# Designing a minibinder for a Campylobacter DUF177 protein

The target is a DUF177 domain-containing protein from Campylobacter.

Target sequence: MKIAFAKVANKNIDFELKDKNLNFSGILKRLDPKLVECLGKMKGEISYICDRCGCEMTLPVDQDVKLILSEGIYVDKENELSDTMEFFDGDIDLNEVFKSELEAFKSDYFYCENCRNL

Starting design, a 68-residue minibinder: NELEKLKKLYNELFEKLKEIKKELPFLQISGKISKKEHKLIKKKIRKTFFKIQQVKKQIEKVEKEEKQ

Co-folded model of the target and the binder:
């Protein structure tokens, strides 16, 4: 799903993406001529492999998403914790945002029910 | 050339991502990571993976143009 930066004006734009049992939804809000804020939630379930025993499991997902989407180069200040994504073709690609958020979530360790109590 | 440079960059970003990801699970289990450090590492993973996606799109575009 692509949304042009120019389309995000004074009125917020709602969005929703689904991947199987995982939903990524929220709003896009104009911050300034080059910056759009993405406020969303990634919620649902994904298939996962337990990090301790290797069994197949269903991993619940409930993550808040707060990003700055930049039309062009964004110069981060040092020690800034705000998360940014730069686009150079005039469009916001929400599929790329979704994949990046999911990759970051999956980088943590998760255990199945049997392993969690050991 | 441009394609070789892009493929080299893609490989470098993937190696960077692997190195960042090696530290996180170990630190989580040991309990030696602060909430701020955890967020910063997750930010690096998110941004690095996003860059990988952008470089991959550039590689695909250049390859398509070369076949024409």

Every structure here is computed, and every change in binding is a prediction rather than a measurement.

1. What does Q53R do in the binder's second helix? It ranks worse than the starting design, which is our template, the best design so far. Glutamine hydrogen-bonds to the target's S100 and the backbone of E96. Arginine trades those bonds for a salt bridge with E96 and brings positive charge near the target's K99, apparently a poor exchange.

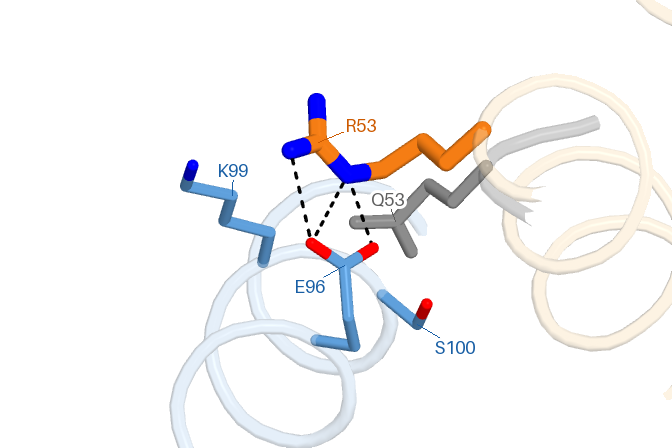
Q53R beside the target's E96, K99 and S100, with the old side chain in gray, the new one in orange and target residues in blue. Each close-up shows one of several predicted models, with close polar atoms joined by dashes; the text follows the consensus of the predictions, so the two can differ.

2. How does F49R, a turn earlier in that helix, fare? It ranks far worse. Phenylalanine lies against the target's K99, S100 and E103, while the arginine variant cannot be placed reliably. A broad nonpolar ring probably covers this stretch of target helix better than a flexible, charged chain.

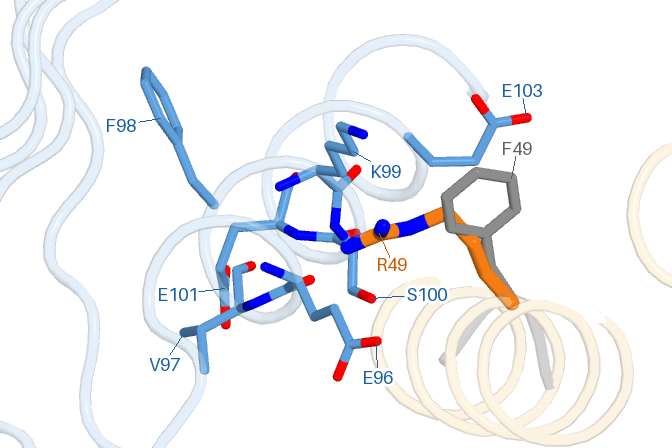
F49R laid onto the template's pose, with the target's K99, S100 and E103.

3. What happens with R46N, also in the second helix? The design underperforms by a wide margin in silico. Arginine forms salt bridges with the target's D83 and E101 and rests against A104. The variant has no dependable docked arrangement, plausibly because asparagine lacks both the reach and the charge to link those acids.

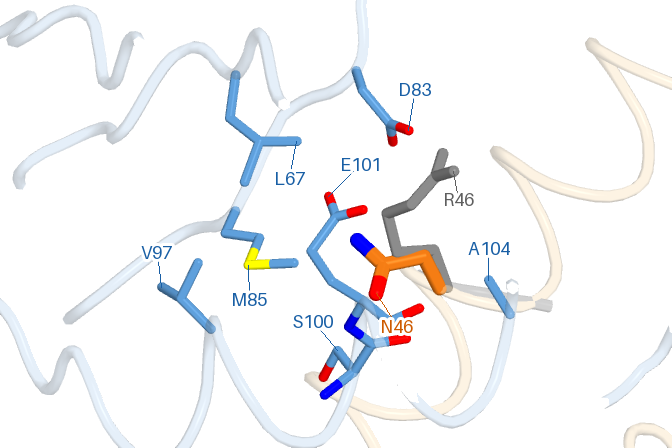
R46N laid onto the template's pose, with the target's D83, E101 and A104.

4. And K57F, farther along the helix? This substitution ranks worse. Lysine pairs with the target's D93 and E96, whereas phenylalanine only grazes E96. Those salt bridges seem to be worth more than any relief from removing a positive charge near the target's K2.

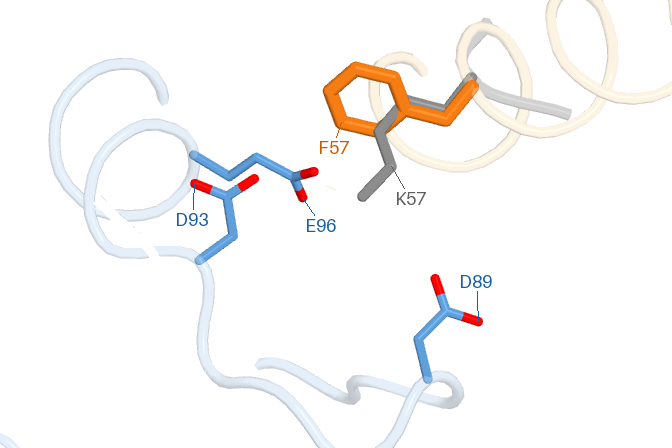
K57F with the target's D89, D93 and E96.

5. What comes of H38R, early in the second helix? It underperforms the template in silico. Histidine's hydrogen bond to the target's D108 becomes a salt bridge from arginine. That looks like a reasonable trade, so the contacts do not explain the drop.

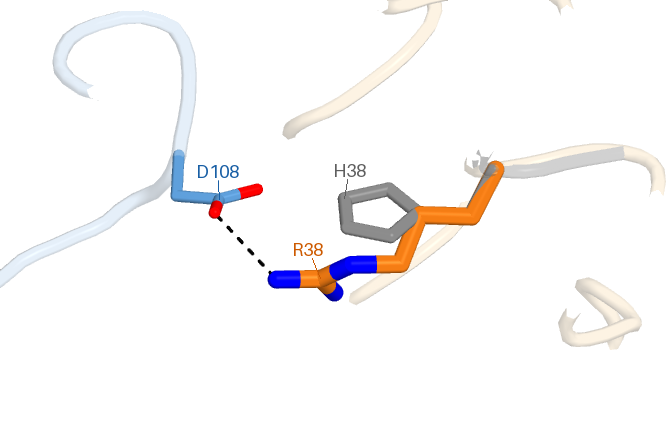
H38R beside the target's D108.

6. How does the second helix respond to K47Q? The ranking is about the same, and the template is kept. Lysine's salt bridge with the target's D76 gives way to a hydrogen bond from glutamine to the backbone of T84. One polar contact seems able to stand in for the other.

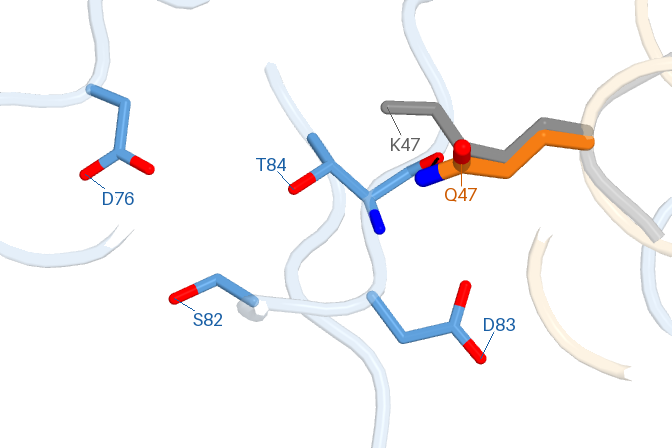
K47Q with the target's D76, S82, D83 and T84.

7. What about I45L, an exchange of isomers in the same helix? It ranks far worse. Isoleucine sits against the target's E103 and A104, but with leucine the model finds no trustworthy binding position. The two differ in where the side chain branches, so the fit may depend on exact shape.

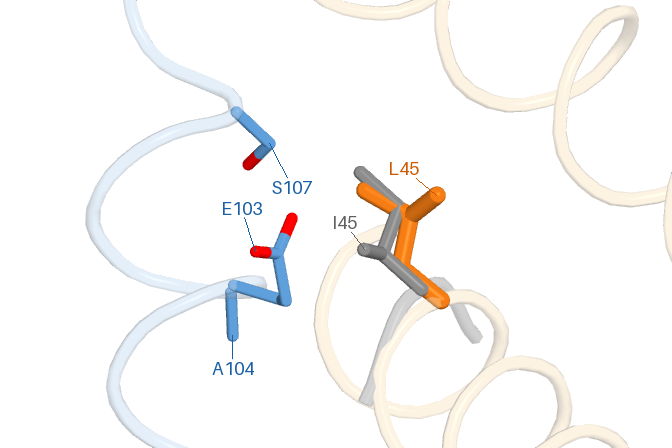
I45L with the target's E103, A104 and S107.

8. What does P25K do in the binder's first helix? It ranks far better and becomes the template. Proline touches only the target's Y109. Lysine reaches farther, forming a salt bridge with D51, hydrogen-bonding to Y48 and lying against S107. The binder's Q28 also gains a hydrogen bond to the backbone of the target's Y109. Engaging this additional patch probably drives the predicted gain, and removing a proline may ease the helix too.

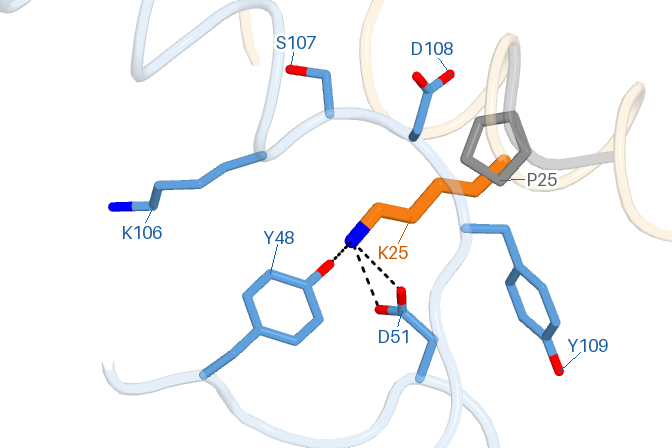
P25K with the target's Y48, D51, S107 and Y109.

9. Where does K36H, near the start of the second helix, leave the design? It ranks about level with the template and is not carried forward. Neither lysine nor histidine keeps a steady contact with the target here, which fits the lack of change.

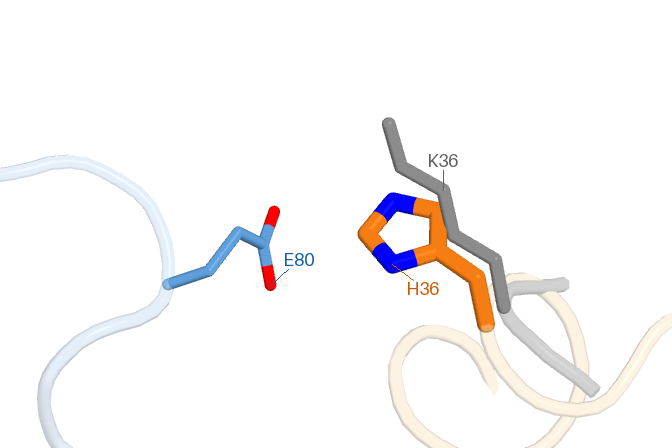
K36H near the target's E80.

10. How does K42Q play out in the second helix? It ranks far worse. Lysine forms a salt bridge with the target's D108, while glutamine offers neutral hydrogen bonds to D108 and the backbone of A104. The binder's K25 also loses its hydrogen bond to the target's Y48 and its close fit against D51 and S107. The charge at 42 may help seat this whole end of the interface.

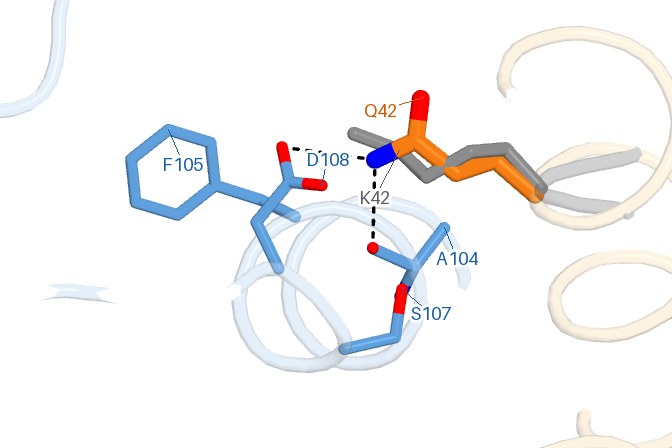
K42Q with the target's A104, F105, S107 and D108.

11. What is the effect of L24I in the first helix? The variant ranks worse. Both side chains touch the target's S107, though the binder's Q28 no longer rests against the target's D108. The contacts say little about why, but isoleucine's branch near the backbone may suit this helix less well.

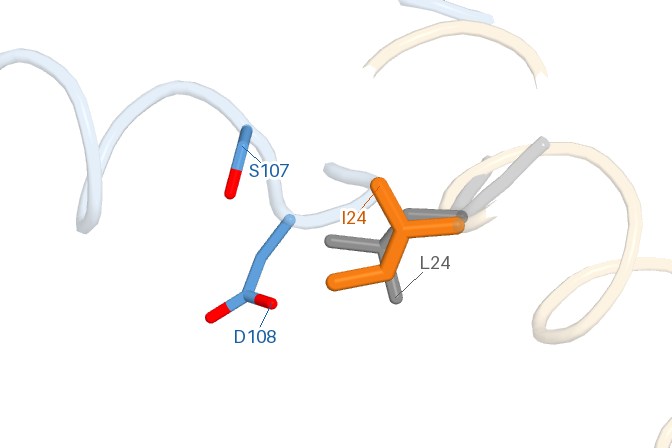
L24I with the target's S107 and D108.

12. And K21L, a turn earlier? It underperforms heavily in silico. Lysine makes a salt bridge with the target's E103, whereas leucine merely brushes S107. The binder's K25 again loses its hydrogen bond to the target's Y48 and its fit against D51 and S107. A nonpolar side chain likely has little to offer this polar spot.

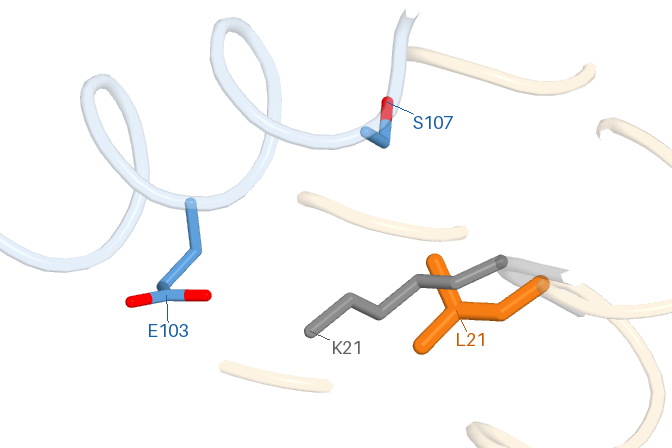
K21L with the target's E103 and S107.

13. Back in the second helix, how does Q53F compare? It ranks far worse than the template. The ring still lies against the target's E96 and K99, but cannot make glutamine's hydrogen bonds to S100 and the E96 backbone. Arginine lost those same bonds, which suggests they are what this position contributes.

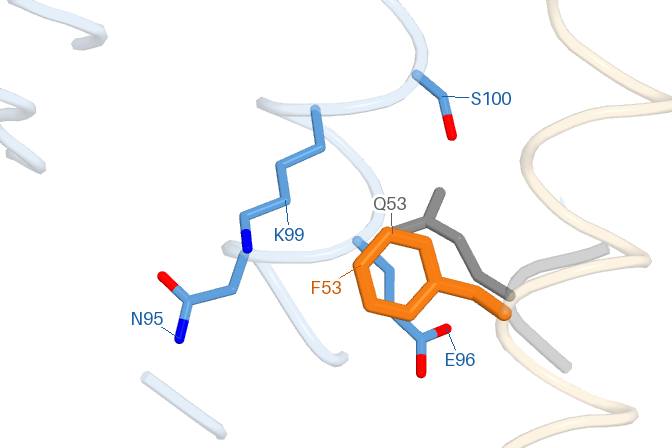
Q53F with the target's N95, E96, K99 and S100.

14. What does K21Q bring to the first helix? It outperforms the template in silico and replaces it, joining P25K. In place of lysine's salt bridge with the target's E103, glutamine hydrogen-bonds to both E103 and S107. Taken with the leucine result, this suggests that position 21 needs a polar partner for the target but can do without a charge.

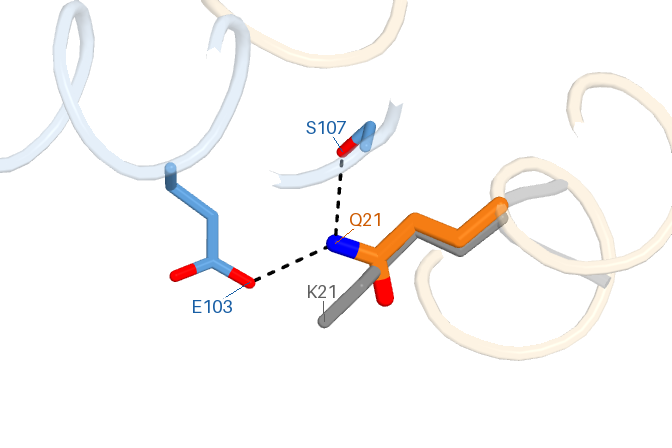
K21Q with the target's E103 and S107.

15. How does K36R fare, near the start of the second helix? The ranking is essentially unchanged, so lysine stays. In the current template, lysine just skims the target's L81. Arginine settles against L81 and hydrogen-bonds to the backbone of N79, but these contacts at the rim appear to add little.

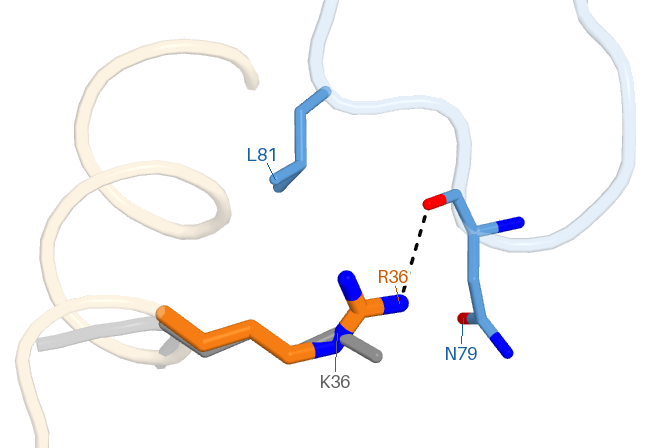
K36R with the target's N79 and L81.

16. What follows from R46Y, midway along that helix? It ranks far worse, and no reliable complex emerges. Tyrosine is large, but it cannot reproduce arginine's salt bridges with the target's D83 and E101. Since a small neutral residue and a bulky one both fare badly, positive charge at the end of a long chain is probably what matters.

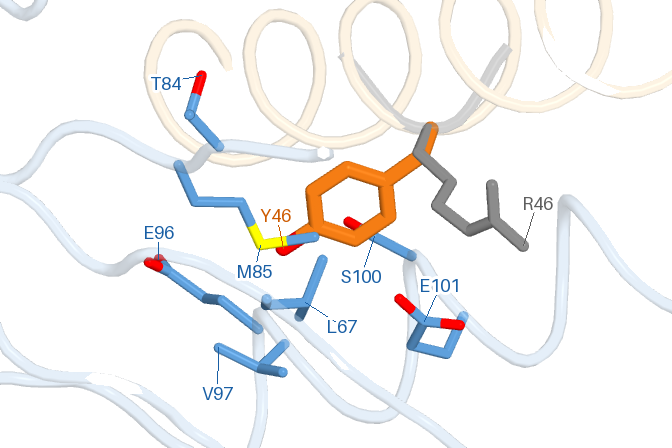
R46Y laid onto the template's pose, with the target's M85, S100 and E101.

17. What about K25M in the first helix? This design ranks worse. Methionine touches only the target's Y109, giving up lysine's salt bridge with D51 and hydrogen bond to Y48. The binder's Q28 also loses contacts with the target's D108 and Y109. Methionine is similarly long and also suits a helix, so lysine's charged tip likely accounts for the difference.

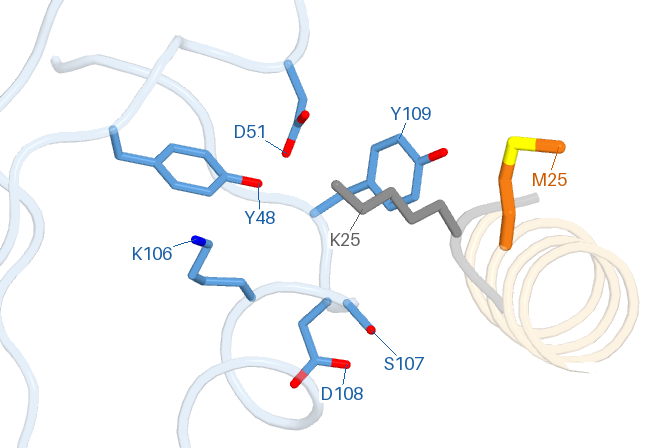
K25M with the target's Y48, D51 and Y109.

18. How does F50L change things in the second helix? It ranks better and is carried into the template. Leucine keeps phenylalanine's contacts with the target's M85, F87 and E96 but not E86, and the binder's backbone here now hydrogen-bonds to the target's S100. The binder's R46 also meets the target's M85, while its Q54 bonds to the target's E86 backbone. The smaller side chain may let the helix settle more snugly.

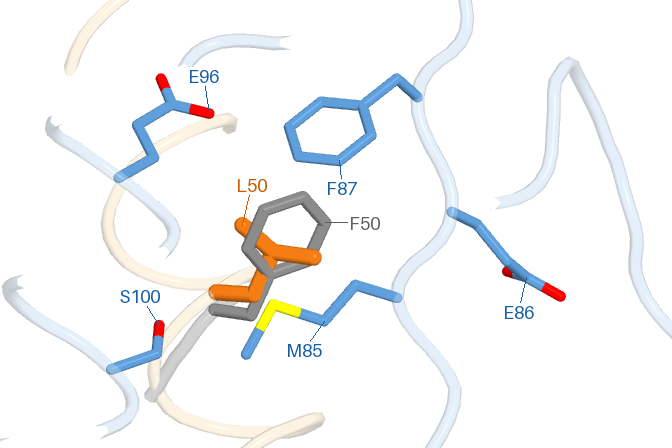
F50L with the target's M85, E86, F87, E96 and S100.

19. What does Q28Y do in the first helix? It ranks far worse than the template. Glutamine nestles against the target's D108 and Y109, hydrogen-bonding to D108 and the backbone of Y109. The tyrosine variant cannot be docked with any certainty, perhaps because a rigid ring is too bulky for this loop and cannot copy the amide's bonds.

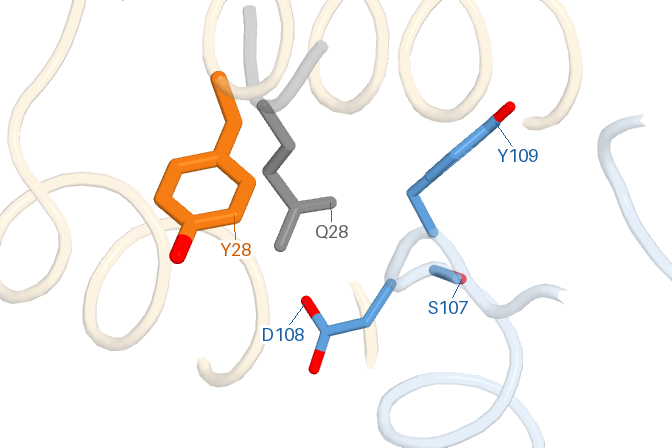
Q28Y laid onto the template's pose, with the target's S107, D108 and Y109.

The best design overall carries P25K, K21Q and F50L. It ranks far better than the starting design, and its interface is predicted with confidence.

Final sequence: NELEKLKKLYNELFEKLKEIQKELKFLQISGKISKKEHKLIKKKIRKTFLKIQQVKKQIEKVEKEEKQ

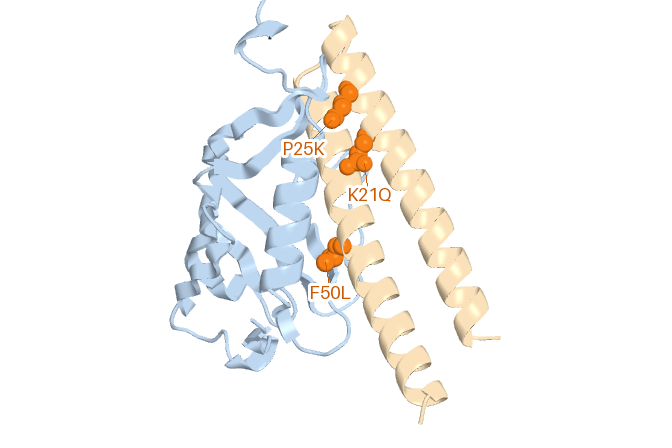
The final complex, with the target in pale blue, the binder in pale orange and the side chains that differ from the start as orange spheres.

What does this target want from a binder? The predictions favor positive charges that meet particular target acids: K25 for D51, K42 for D108, R46 for D83 and E101, and K57 for D93 and E96. They favor glutamine where an amide can bridge neighboring target groups: Q21 for E103 and S107, Q28 for D108 and the Y109 backbone, and Q53 for S100 and the E96 backbone.

Among the binder's nonpolar residues, shape seems to count. The models prefer L24 against the target's S107, I45 against A104, F49 across K99, S100 and E103, and the compact L50 against M85 and F87. Binder positions 36 and 47 tolerate the polar alternatives tried.

The predictions argue against putting hydrophobic or aromatic side chains in place of the key polar ones, and against treating leucine and isoleucine as interchangeable. They also discourage adding positive charge simply because the target surface is acidic, since arginine at binder positions 38, 49 and 53 ranks worse than the residue it replaces.